# Nanobody substitutions against a DUF2191 protein

The target is a DUF2191 domain-containing protein from Bdellovibrionota, and the sequence used here may be just one domain of it. The site spans a helix face, neighbouring strands and nearby loops.

Target sequence: MQDHIPPQPANSFRITLDLMRAERRLDAILLQAIKAQSENLTLREISRTAFKELFASGKIQIKGQNATPSSGLARGITYVDILGFKQK

Starting binder, a 122-residue nanobody (VHH): EVQLVESGGRLVRTGGSLRLSCAASGFTVIEYRMGWFRQAPGKEREVVAAISALIGSTWHADSVKGRFTISRDNAKNTVYLQMNSLKPEDTAVYYCAAWRLYYPHSGTFDYWGQGTQVTVSS

Predicted starting complex, target first:
């Protein structure tokens, strides 16, 4: 049962993570998802340095809260919002 | 229109191997969670394996773990089930299915294939 889909911030790109098991590091999973999608090609080509800066500057959010590279992820659906990129 | 077409089911001997294919059209296989189900005569349909949308993380039922592997080929828009060390208990019609990311815990799926028969002889 799905309780709630968080509102997506303006001027953001949402990645929906669908995980079959818990994961220990958001940064690894998120980068993999960024590289797999074709909806925003500029985001897909992000450098590792720029990707790390997204975390450091608070541009990566889960449920409106800043996420850290080492944030754990539960099994199931997690919505990750990347500020400063368009959804299309 | 969305279609899922399974293929590859046949008669094999105990201990044999078989790969099932599920060709998808009308959507790309990374857009939905995909799964394989099976239904043996007189039994309820059961989930065998699943692969998540986008990143492709996988899950396998305990009864097939170590023997079956779900995978996908995004270029061919196809999902596979590699079945090794087959047992007579694996005899069933195997179905490919796809569902939205918010699927109910009851296992409701948006789309189903017609099924492919796998028979494992002793």
């Amino acid at each position: 049962m799905q309780d709630h889909i968080p509102p997506q911030p303006a001027n953001s790109f949402r990645i929906t993570l669908d995980l079959m098991r818990a994961e220990r590091r958001l940064d690894a999973i998120l980068l993999q998802a960024i590289k797999a999608q074709s909806e925003n090609l500029t985001l897909r080509e992000i450098s590792r340095t720029a990707f790390k800066e997204l975390f450091a500057s608070g541009k990566i959010q889960i449920k409106g809260q800043n996420a850290t590279p080492s944030s754990g992820l539960a099994r199931g659906i997690t919505y990750v919002d990347i500020l400063g990129f368009k959804q299309k | 229109e969305v279609q899922l077409v399974e293929s590859g089911g046949r008669l094999v001997r105990t201990g044999g191997s078989l790969r099932l294919s599920c060709a998808a059209s009308g959507f790309t296989v990374i857009e939905y969670r995909m799964g394989w189900f099976r239904q043996a005569p007189g039994k309820e349909r059961e989930v065998v394996a699943a692969i998540s949308a986008l990143i492709g993380s996988t899950w396998h039922a305990d009864s097939v773990k170590g023997r079956f592997t779900i995978s996908r080929d995004n270029a061919k828009n196809t999902v596979y089930l590699q079945m090794n060390s087959l047992k007579p208990e694996d005899t069933a019609v195997y179905y490919c299915a796809a569902w939205r990311l918010y699927y109910p815990h009851s296992g409701t799926f948006d789309y189903w294939g017609q099924g492919t028969q796998v028979t494992v002889s002793s």

Every structure and every verdict on binding here comes from computation, not measurement. Numbering runs sequentially along each chain and follows no antibody scheme. All substitutions are in the binder, and each design is built from and compared with the baseline, the best design so far.

## CDR2 across the target's helix and loop

Do isoleucine in place of Leu54 and threonine in place of Ser57 make this a weaker binder? Yes, it is predicted to be weaker, so the starting design remains the baseline.

Leu54 rests against target Ala33, Ala36 and Gln37, while Ser57 lies against target Met20 and hydrogen-bonds to its backbone. The variant cannot be placed reliably on the target. Both new side chains branch close to the backbone and may crowd these contacts, though either could be responsible.

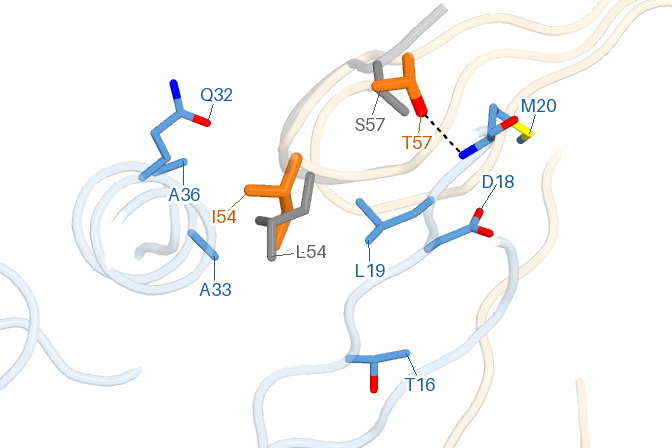
Isoleucine in place of Leu54 and threonine in place of Ser57, with old side chains gray, new ones orange and target residues, including Met20, Ala33 and Ala36, blue. Throughout, dashed lines are the polar contacts of just the one model drawn; a bond that most other predictions lack is treated as absent in the text.

How would you characterise the impact of glycine in place of Ser57 and leucine in place of Trp59 on the bound state? The modelled bound state is destabilised, and neither substitution is kept.

Both original residues press against target Met20, and no dependable pose emerges without them. Smaller side chains probably cover less of that methionine, whose sulfur-containing chain suits an aromatic neighbour.

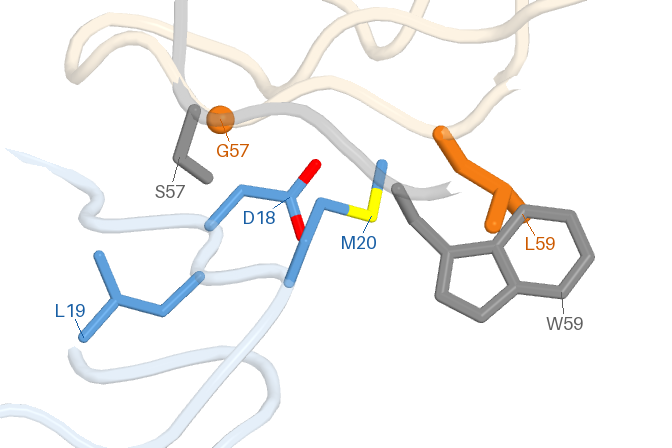
Glycine in place of Ser57 and leucine in place of Trp59, with target Asp18, Leu19 and Met20.

Would threonine in place of Ser52 be a step backward? No, the prediction is more like standing still, and the baseline keeps serine.

Threonine preserves the hydrogen bond to the backbone of target Asp18 and the packing against Asp18 and Met20, consistent with its serine-like hydroxyl. Elsewhere, binder Ser57 gains contact with target Leu19 while binder Leu101 loses target Thr16.

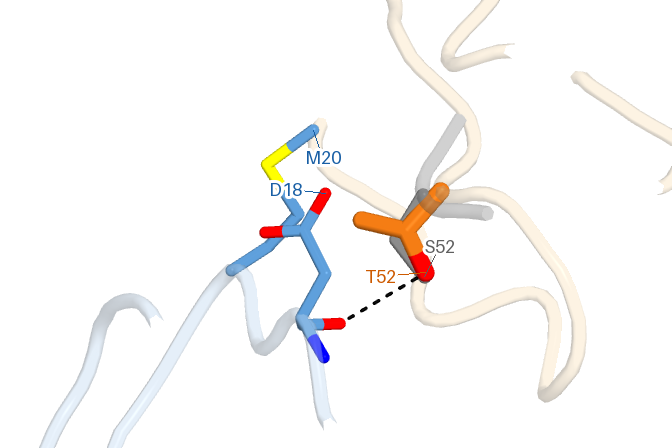
Threonine in place of Ser52, with target Asp18 and Met20.

## CDR3 beside target Tyr79

Do aspartate in place of Glu31 and leucine in place of Tyr102 weaken the binder? No, predicted binding is stronger, and this design becomes the baseline.

Neither acid at position 31 holds a lasting contact with the target. Tyr102 lies against target Tyr79, whereas leucine only grazes target Ile5, Thr16 and Tyr79. These contacts do not explain the gain, and neither substitution can take the credit alone.

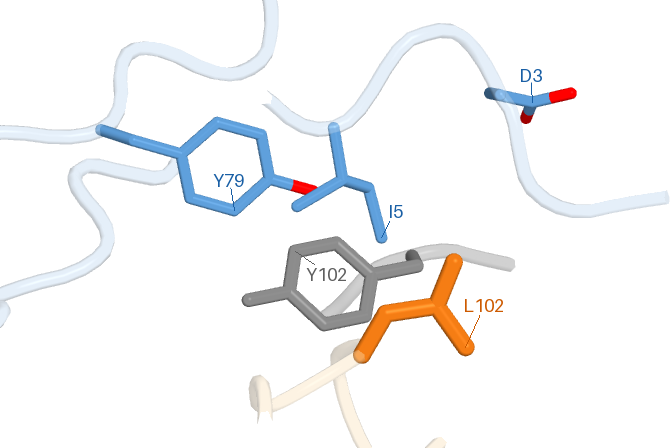
Leucine in place of Tyr102, with target Asp3, Ile5 and Tyr79 and the old binder laid onto the new pose.

What do asparagine in place of Ser52 and tyrosine in place of Leu102 do to the bound state? It is greatly destabilised in the prediction, and the baseline stands.

Ser52 hydrogen-bonds to the backbone of target Asp18 and Leu102 makes only glancing contacts, while the variant's placement is uncertain. Since the starting design accommodates Tyr102, suspicion falls on asparagine's larger amide, although it is not tested alone.

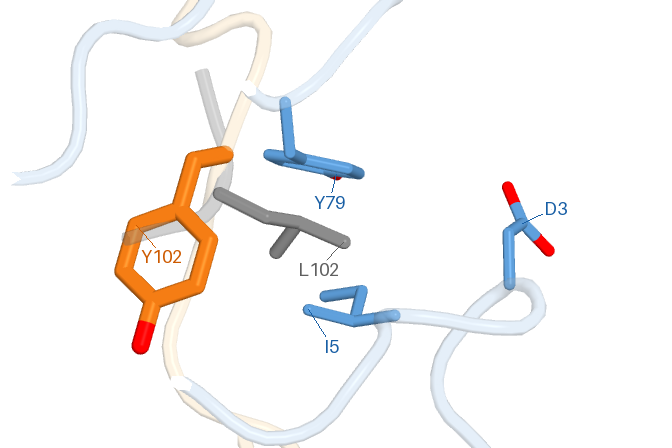
Tyrosine in place of Leu102, with target Asp3, Ile5 and Tyr79 and the variant laid onto the baseline pose.

## The CDR2 tip and target Asp18

Would methionine in place of Leu54 be a step backward? Yes, predicted binding worsens sharply, so leucine stays.

Leucine's fit against target Ala33, Ala36 and Gln37 gives way to an unresolved pose. This single substitution shows that being hydrophobic is not enough here. The shallow alanine patch probably suits leucine's compact fork better than a longer, more flexible chain.

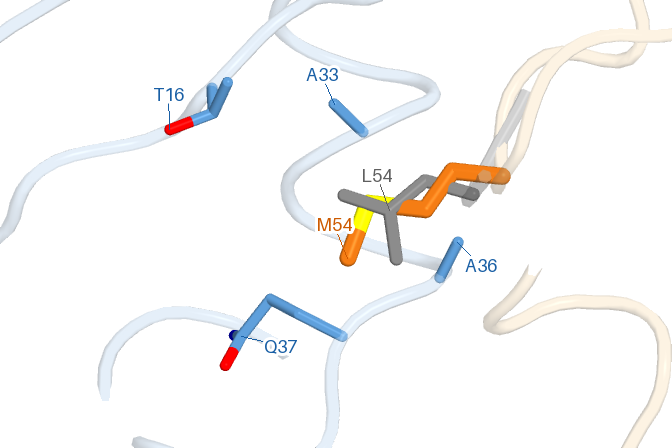
Methionine in place of Leu54, with target Thr16, Ala33, Ala36 and Gln37.

Do isoleucine in place of Leu54 and valine in place of Ile55 make a weaker binder? Yes, one predicted to be far weaker, and both are dropped.

In the baseline, Leu54 covers target Ala33, Ala36 and Gln37, and Ile55 meets target Gln32 and Ala33. The variant has no trustworthy pose. Another setback on replacing Leu54 suggests that its shape matters, though valine may add to the cost.

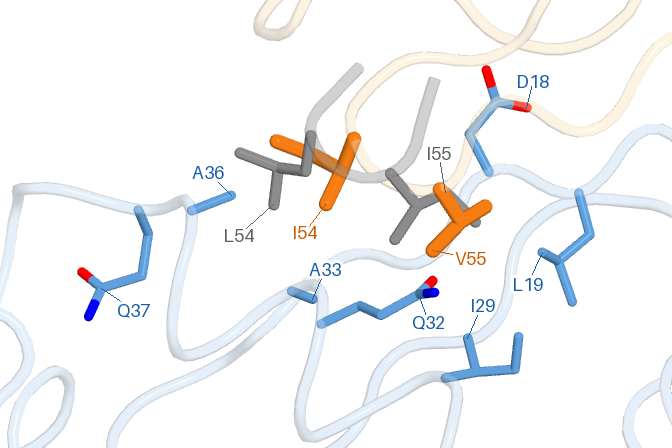
Isoleucine in place of Leu54 and valine in place of Ile55, with target residues including Gln32, Ala33 and Ala36.

How does glycine in place of Ser52 affect the bound state? The computed bound state is stabilised, and glycine joins the baseline.

Serine's hydrogen bond disappears, and glycine only brushes target Asp18 and Met20. However, binder Ala53 gains a backbone hydrogen bond with target Asp18 and binder Ser57 reaches target Leu19, while binder Leu54 loses target Ala36. Removing the side chain may let the loop settle more favourably along the target's strand.

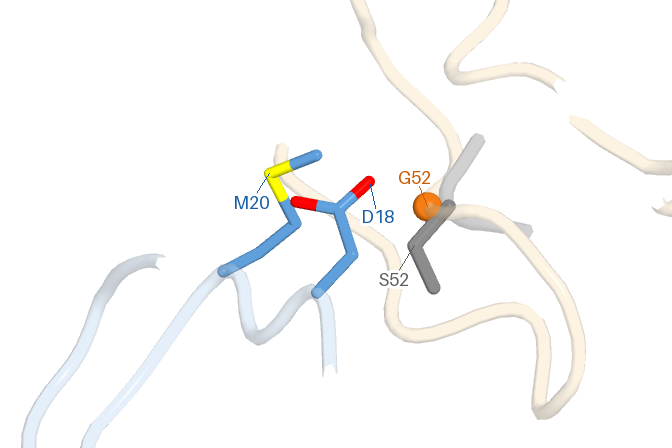
Glycine in place of Ser52, with target Asp18 and Met20.

Would serine in place of Arg33 and proline in place of Ile55 set the binder back? Yes, modelled binding is much worse, and neither is carried forward.

Binder Arg33 forms a salt bridge with target Asp18 and leans on target Met20, while Ile55 sits against target Ile29, Gln32 and Ala33. No reliable arrangement replaces these contacts. Serine cannot supply the charge and proline constrains the backbone, so either could account for the loss.

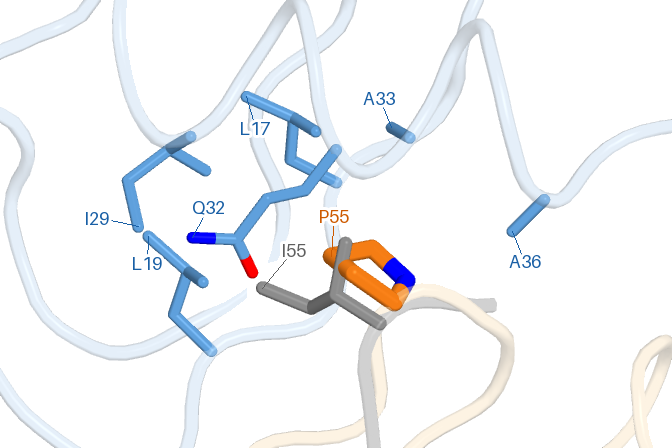
Proline in place of Ile55, with target Ile29, Gln32 and Ala33 and the variant laid onto the baseline pose.

Is the binder weaker with methionine in place of Ala53 and tyrosine in place of Ile55? Yes, it is expected to be far weaker, and the baseline holds.

Ala53 provides the backbone hydrogen bond with target Asp18, and Ile55 fits against the target's helix. The variant cannot be positioned with confidence. Added bulk at either position may hold the loop away from the surface.

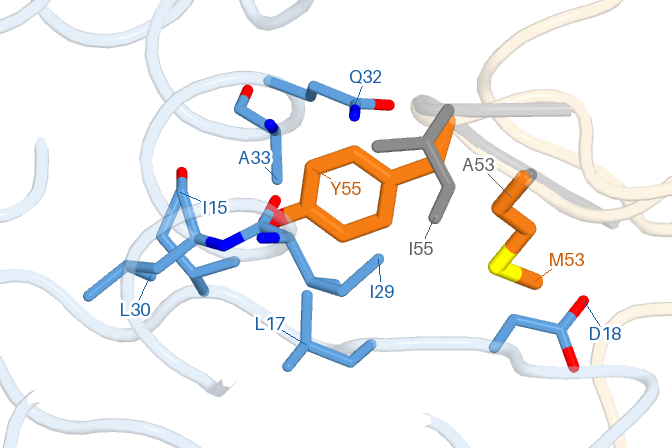
Methionine in place of Ala53 and tyrosine in place of Ile55, laid onto the baseline pose with target Asp18, Ile29 and Gln32.

## The wider CDR2 and CDR3 surface

How would you characterise the impact of isoleucine in place of Ala50 and lysine in place of Leu102? The predicted bound state is stabilised, and both enter the baseline.

Position 50 contacts target Met20 before and after, and isoleucine may cover it more fully. At position 102, a faint contact with target Tyr79 becomes a faint one with target Ile5. Lysine's charge might also suit nearby target Glu39, but the two substitutions' effects cannot be separated.

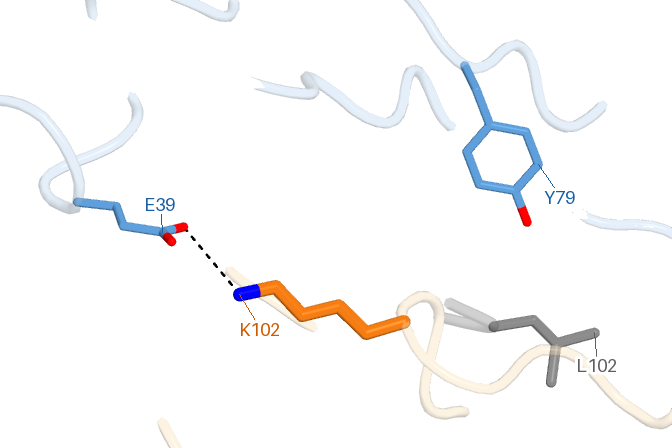
Lysine in place of Leu102, with target Glu39 and Tyr79.

Would valine in place of Ile55 and aspartate in place of His105 be a step backward? No, predicted binding stays about level, and the baseline is retained.

Valine keeps target Gln32 and Ala33 but no longer reaches target Ile29. His105 skims target Met1 and Asp3, whereas aspartate finds no steady partner. Unless the effects cancel, these lost contacts seem to matter little.

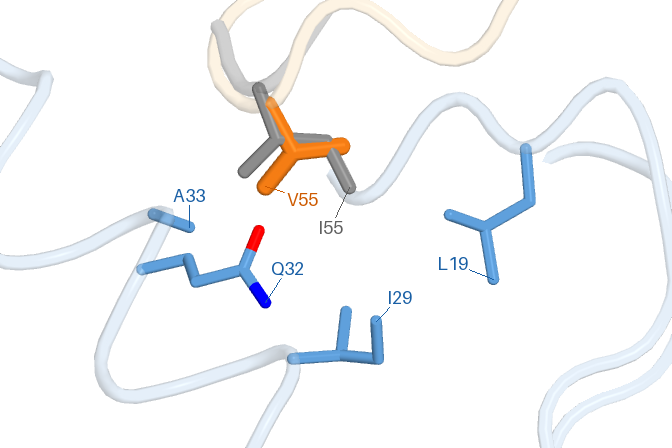
Valine in place of Ile55, with target Leu19, Ile29, Gln32 and Ala33.

Do aspartate in place of Leu101 and asparagine in place of Pro104 weaken the binder? Yes, computed binding is weaker, and both are set aside.

Leu101 nestles against target Thr16, Asp18 and Ile77, and Pro104 lightly touches target Asp3, Ile77 and Tyr79. Neither replacement keeps a steady contact, though binder Leu54 picks up target Ala33. Lost hydrophobic packing and repulsion from target Asp18 are plausible causes, as is a looser loop without proline.

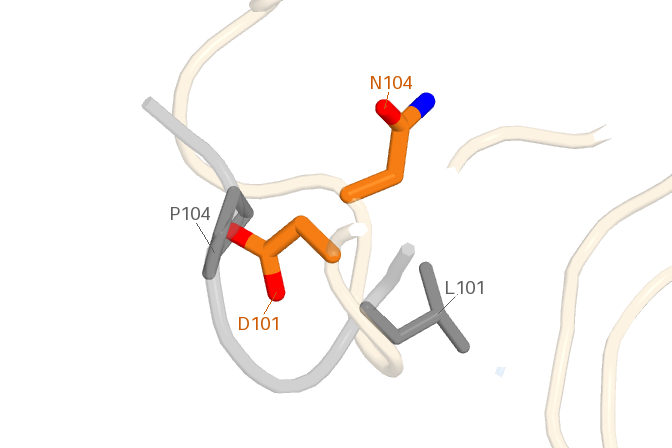
Aspartate in place of Leu101 and asparagine in place of Pro104, with the old binder laid onto the new pose and no target residue close enough to draw.

What happens to the bound state with phenylalanine in place of Ile50 and glutamine in place of Thr58? It is predicted to be destabilised, so the baseline stays.

Phenylalanine still meets target Met20, and glutamine, like threonine, just grazes target Met20 and Arg21. Binder Leu54 even gains target Ala33. The contacts leave the decline unexplained, though a rigid ring may fit less comfortably than isoleucine.

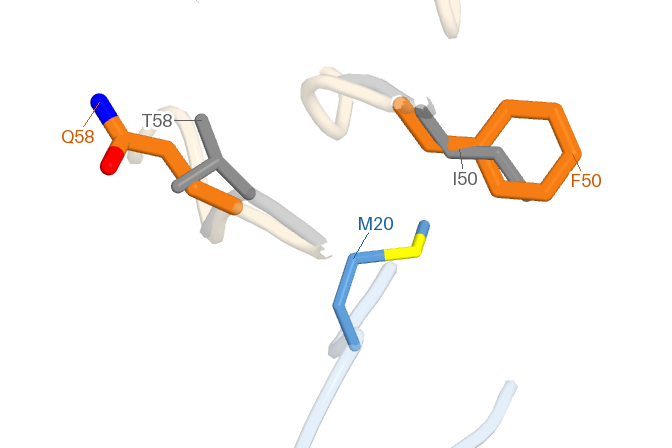
Phenylalanine in place of Ile50 and glutamine in place of Thr58, with target Met20.

Would arginine in place of Gly52 and tyrosine in place of Leu101 lose ground? Yes, expected binding worsens greatly, and neither is kept.

Gly52 sits lightly beside target Asp18 and Met20, and Leu101 covers target Thr16, Asp18 and Ile77. The variant yields no convincing pose. Although arginine could pair with an aspartate, there may be too little room for one or both larger side chains.

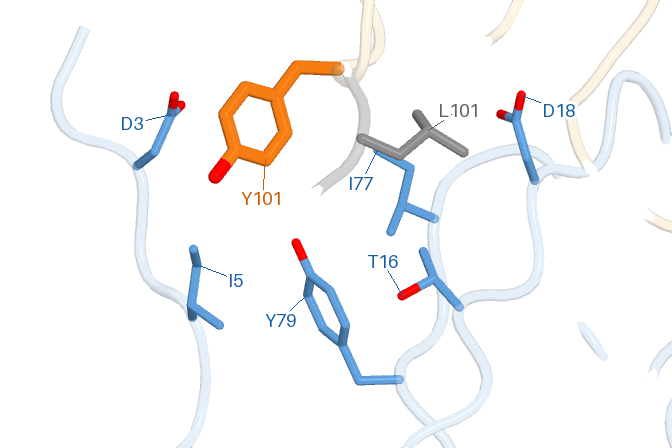
Tyrosine in place of Leu101, with target Thr16, Asp18 and Ile77 and the variant laid onto the baseline pose.

Does threonine in place of Ile55 make a weaker binder? No, predicted binding is essentially unchanged, and the baseline keeps isoleucine.

Threonine loses target Ile29 but stays against target Gln32 and Ala33, adding a backbone hydrogen bond with Gln32. Binder Leu54 also gains target Ala33. These gains may offset the smaller hydrophobic surface.

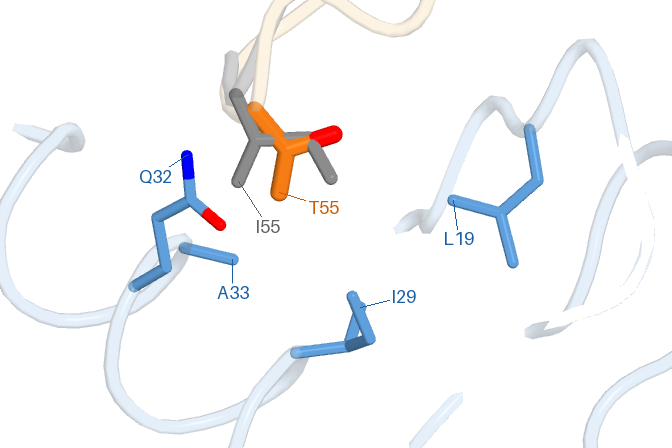
Threonine in place of Ile55, with target Leu19, Ile29, Gln32 and Ala33.

How do serine in place of Ala53 and phenylalanine in place of Trp99 affect the bound state? The modelled complex is stabilised, and this design becomes the baseline.

Position 53 keeps its backbone hydrogen bond with target Asp18, and neither ring at position 99 steadily touches the target. Binder Leu54 gains target Ala33, but that also happens in designs that fare worse. The contacts therefore give no clear explanation, and the benefit may lie in loop shape.

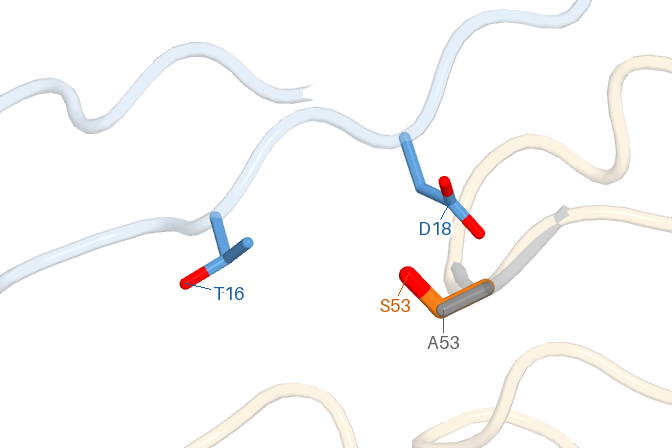
Serine in place of Ala53, with target Thr16 and Asp18.

## CDR1 and the surroundings of target Met20

Would tyrosine in place of Ile30 and tryptophan in place of Thr58 be a step backward? Yes, a large one in predicted binding, and the baseline stands.

Tyrosine, like isoleucine, rests on target Ala36. Position 58 trades a slight touch on target Met20 for a backbone hydrogen bond with target Arg21, while binder Leu54 loses target Ala33. One or both rings may shift the binder enough to outweigh the new bond.

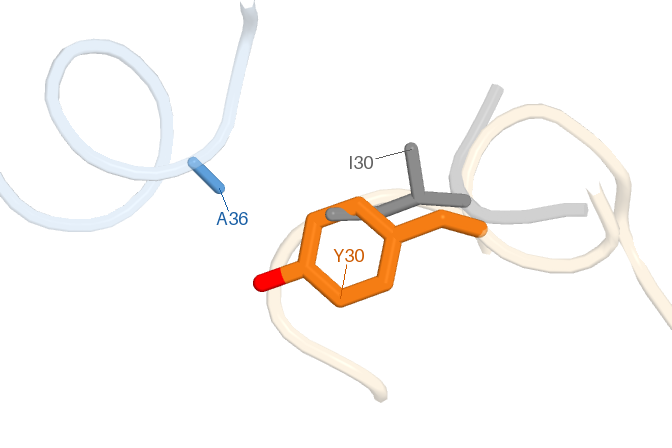
Tyrosine in place of Ile30, with target Ala36.

Do threonine in place of Ile30 and glutamate in place of Ile50 weaken the binder? Yes, computed binding is far weaker, and neither is adopted.

Threonine gives up the contact with target Ala36, and glutamate scarcely reaches target Met20, where isoleucine packs. The baseline's salt bridge between binder Lys102 and target Glu39 also disappears. Losing these contacts probably hurts, as may putting a charge beside methionine.

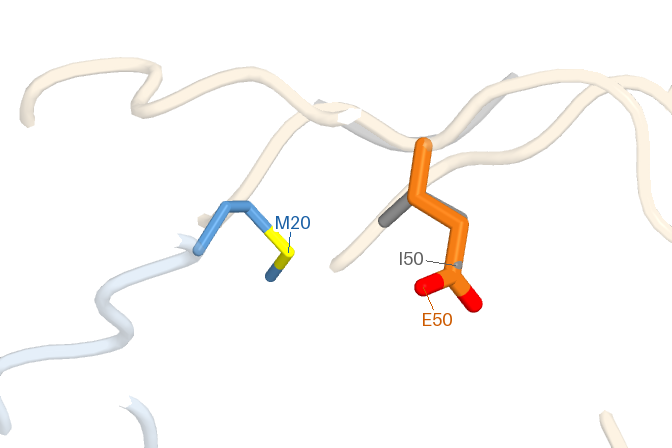
Glutamate in place of Ile50, with target Met20.

## The whole interface

The best design is the baseline that introduces Ser53 and Phe99, and it also carries Asp31, Ile50, Gly52 and Lys102. It is predicted to bind far better than the start, with a confidently modelled interface.

Its sequence: EVQLVESGGRLVRTGGSLRLSCAASGFTVIDYRMGWFRQAPGKEREVVAIIGSLIGSTWHADSVKGRFTISRDNAKNTVYLQMNSLKPEDTAVYYCAAFRLKYPHSGTFDYWGQGTQVTVSS

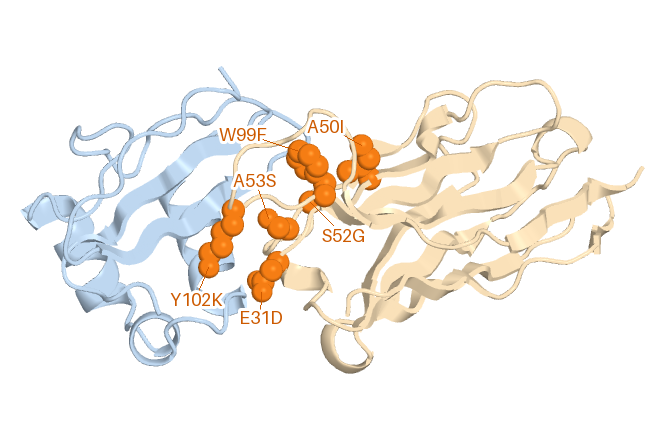
The whole complex, with the target pale blue, the binder pale orange and side chains that differ from the start as orange spheres.

The predictions favour a binder that surrounds target Asp18 and Met20 while resting on the adjacent helix. Around the aspartate, that means a positive charge from binder Arg33, a backbone hydrogen bond at position 53 and hydrophobic packing from Leu101, which also reaches target Ile77. Around the methionine, it means aliphatic Ile50, aromatic Trp59 and small, hydrogen-bonding Ser57 on the binder. Position 52 does best as glycine, with serine and threonine behind it.

Against the helix, the predictions favour leucine at binder position 54 and a compact, branched residue at 55, where isoleucine, threonine and apparently valine all serve. At the edges, the best design sets binder Ile30 against target Ala36, binder Pro104 against target Ile5 and binder Lys102 opposite target Glu39.

The predictions argue against replacing Leu54, even with a similar hydrophobic residue. With less certainty, because the substitutions come in pairs, they also argue against removing binder Arg33 or Trp59, placing acids at 50 or 101, using proline at 55, and adding bulky side chains at 30, 52, 53, 55 or 58.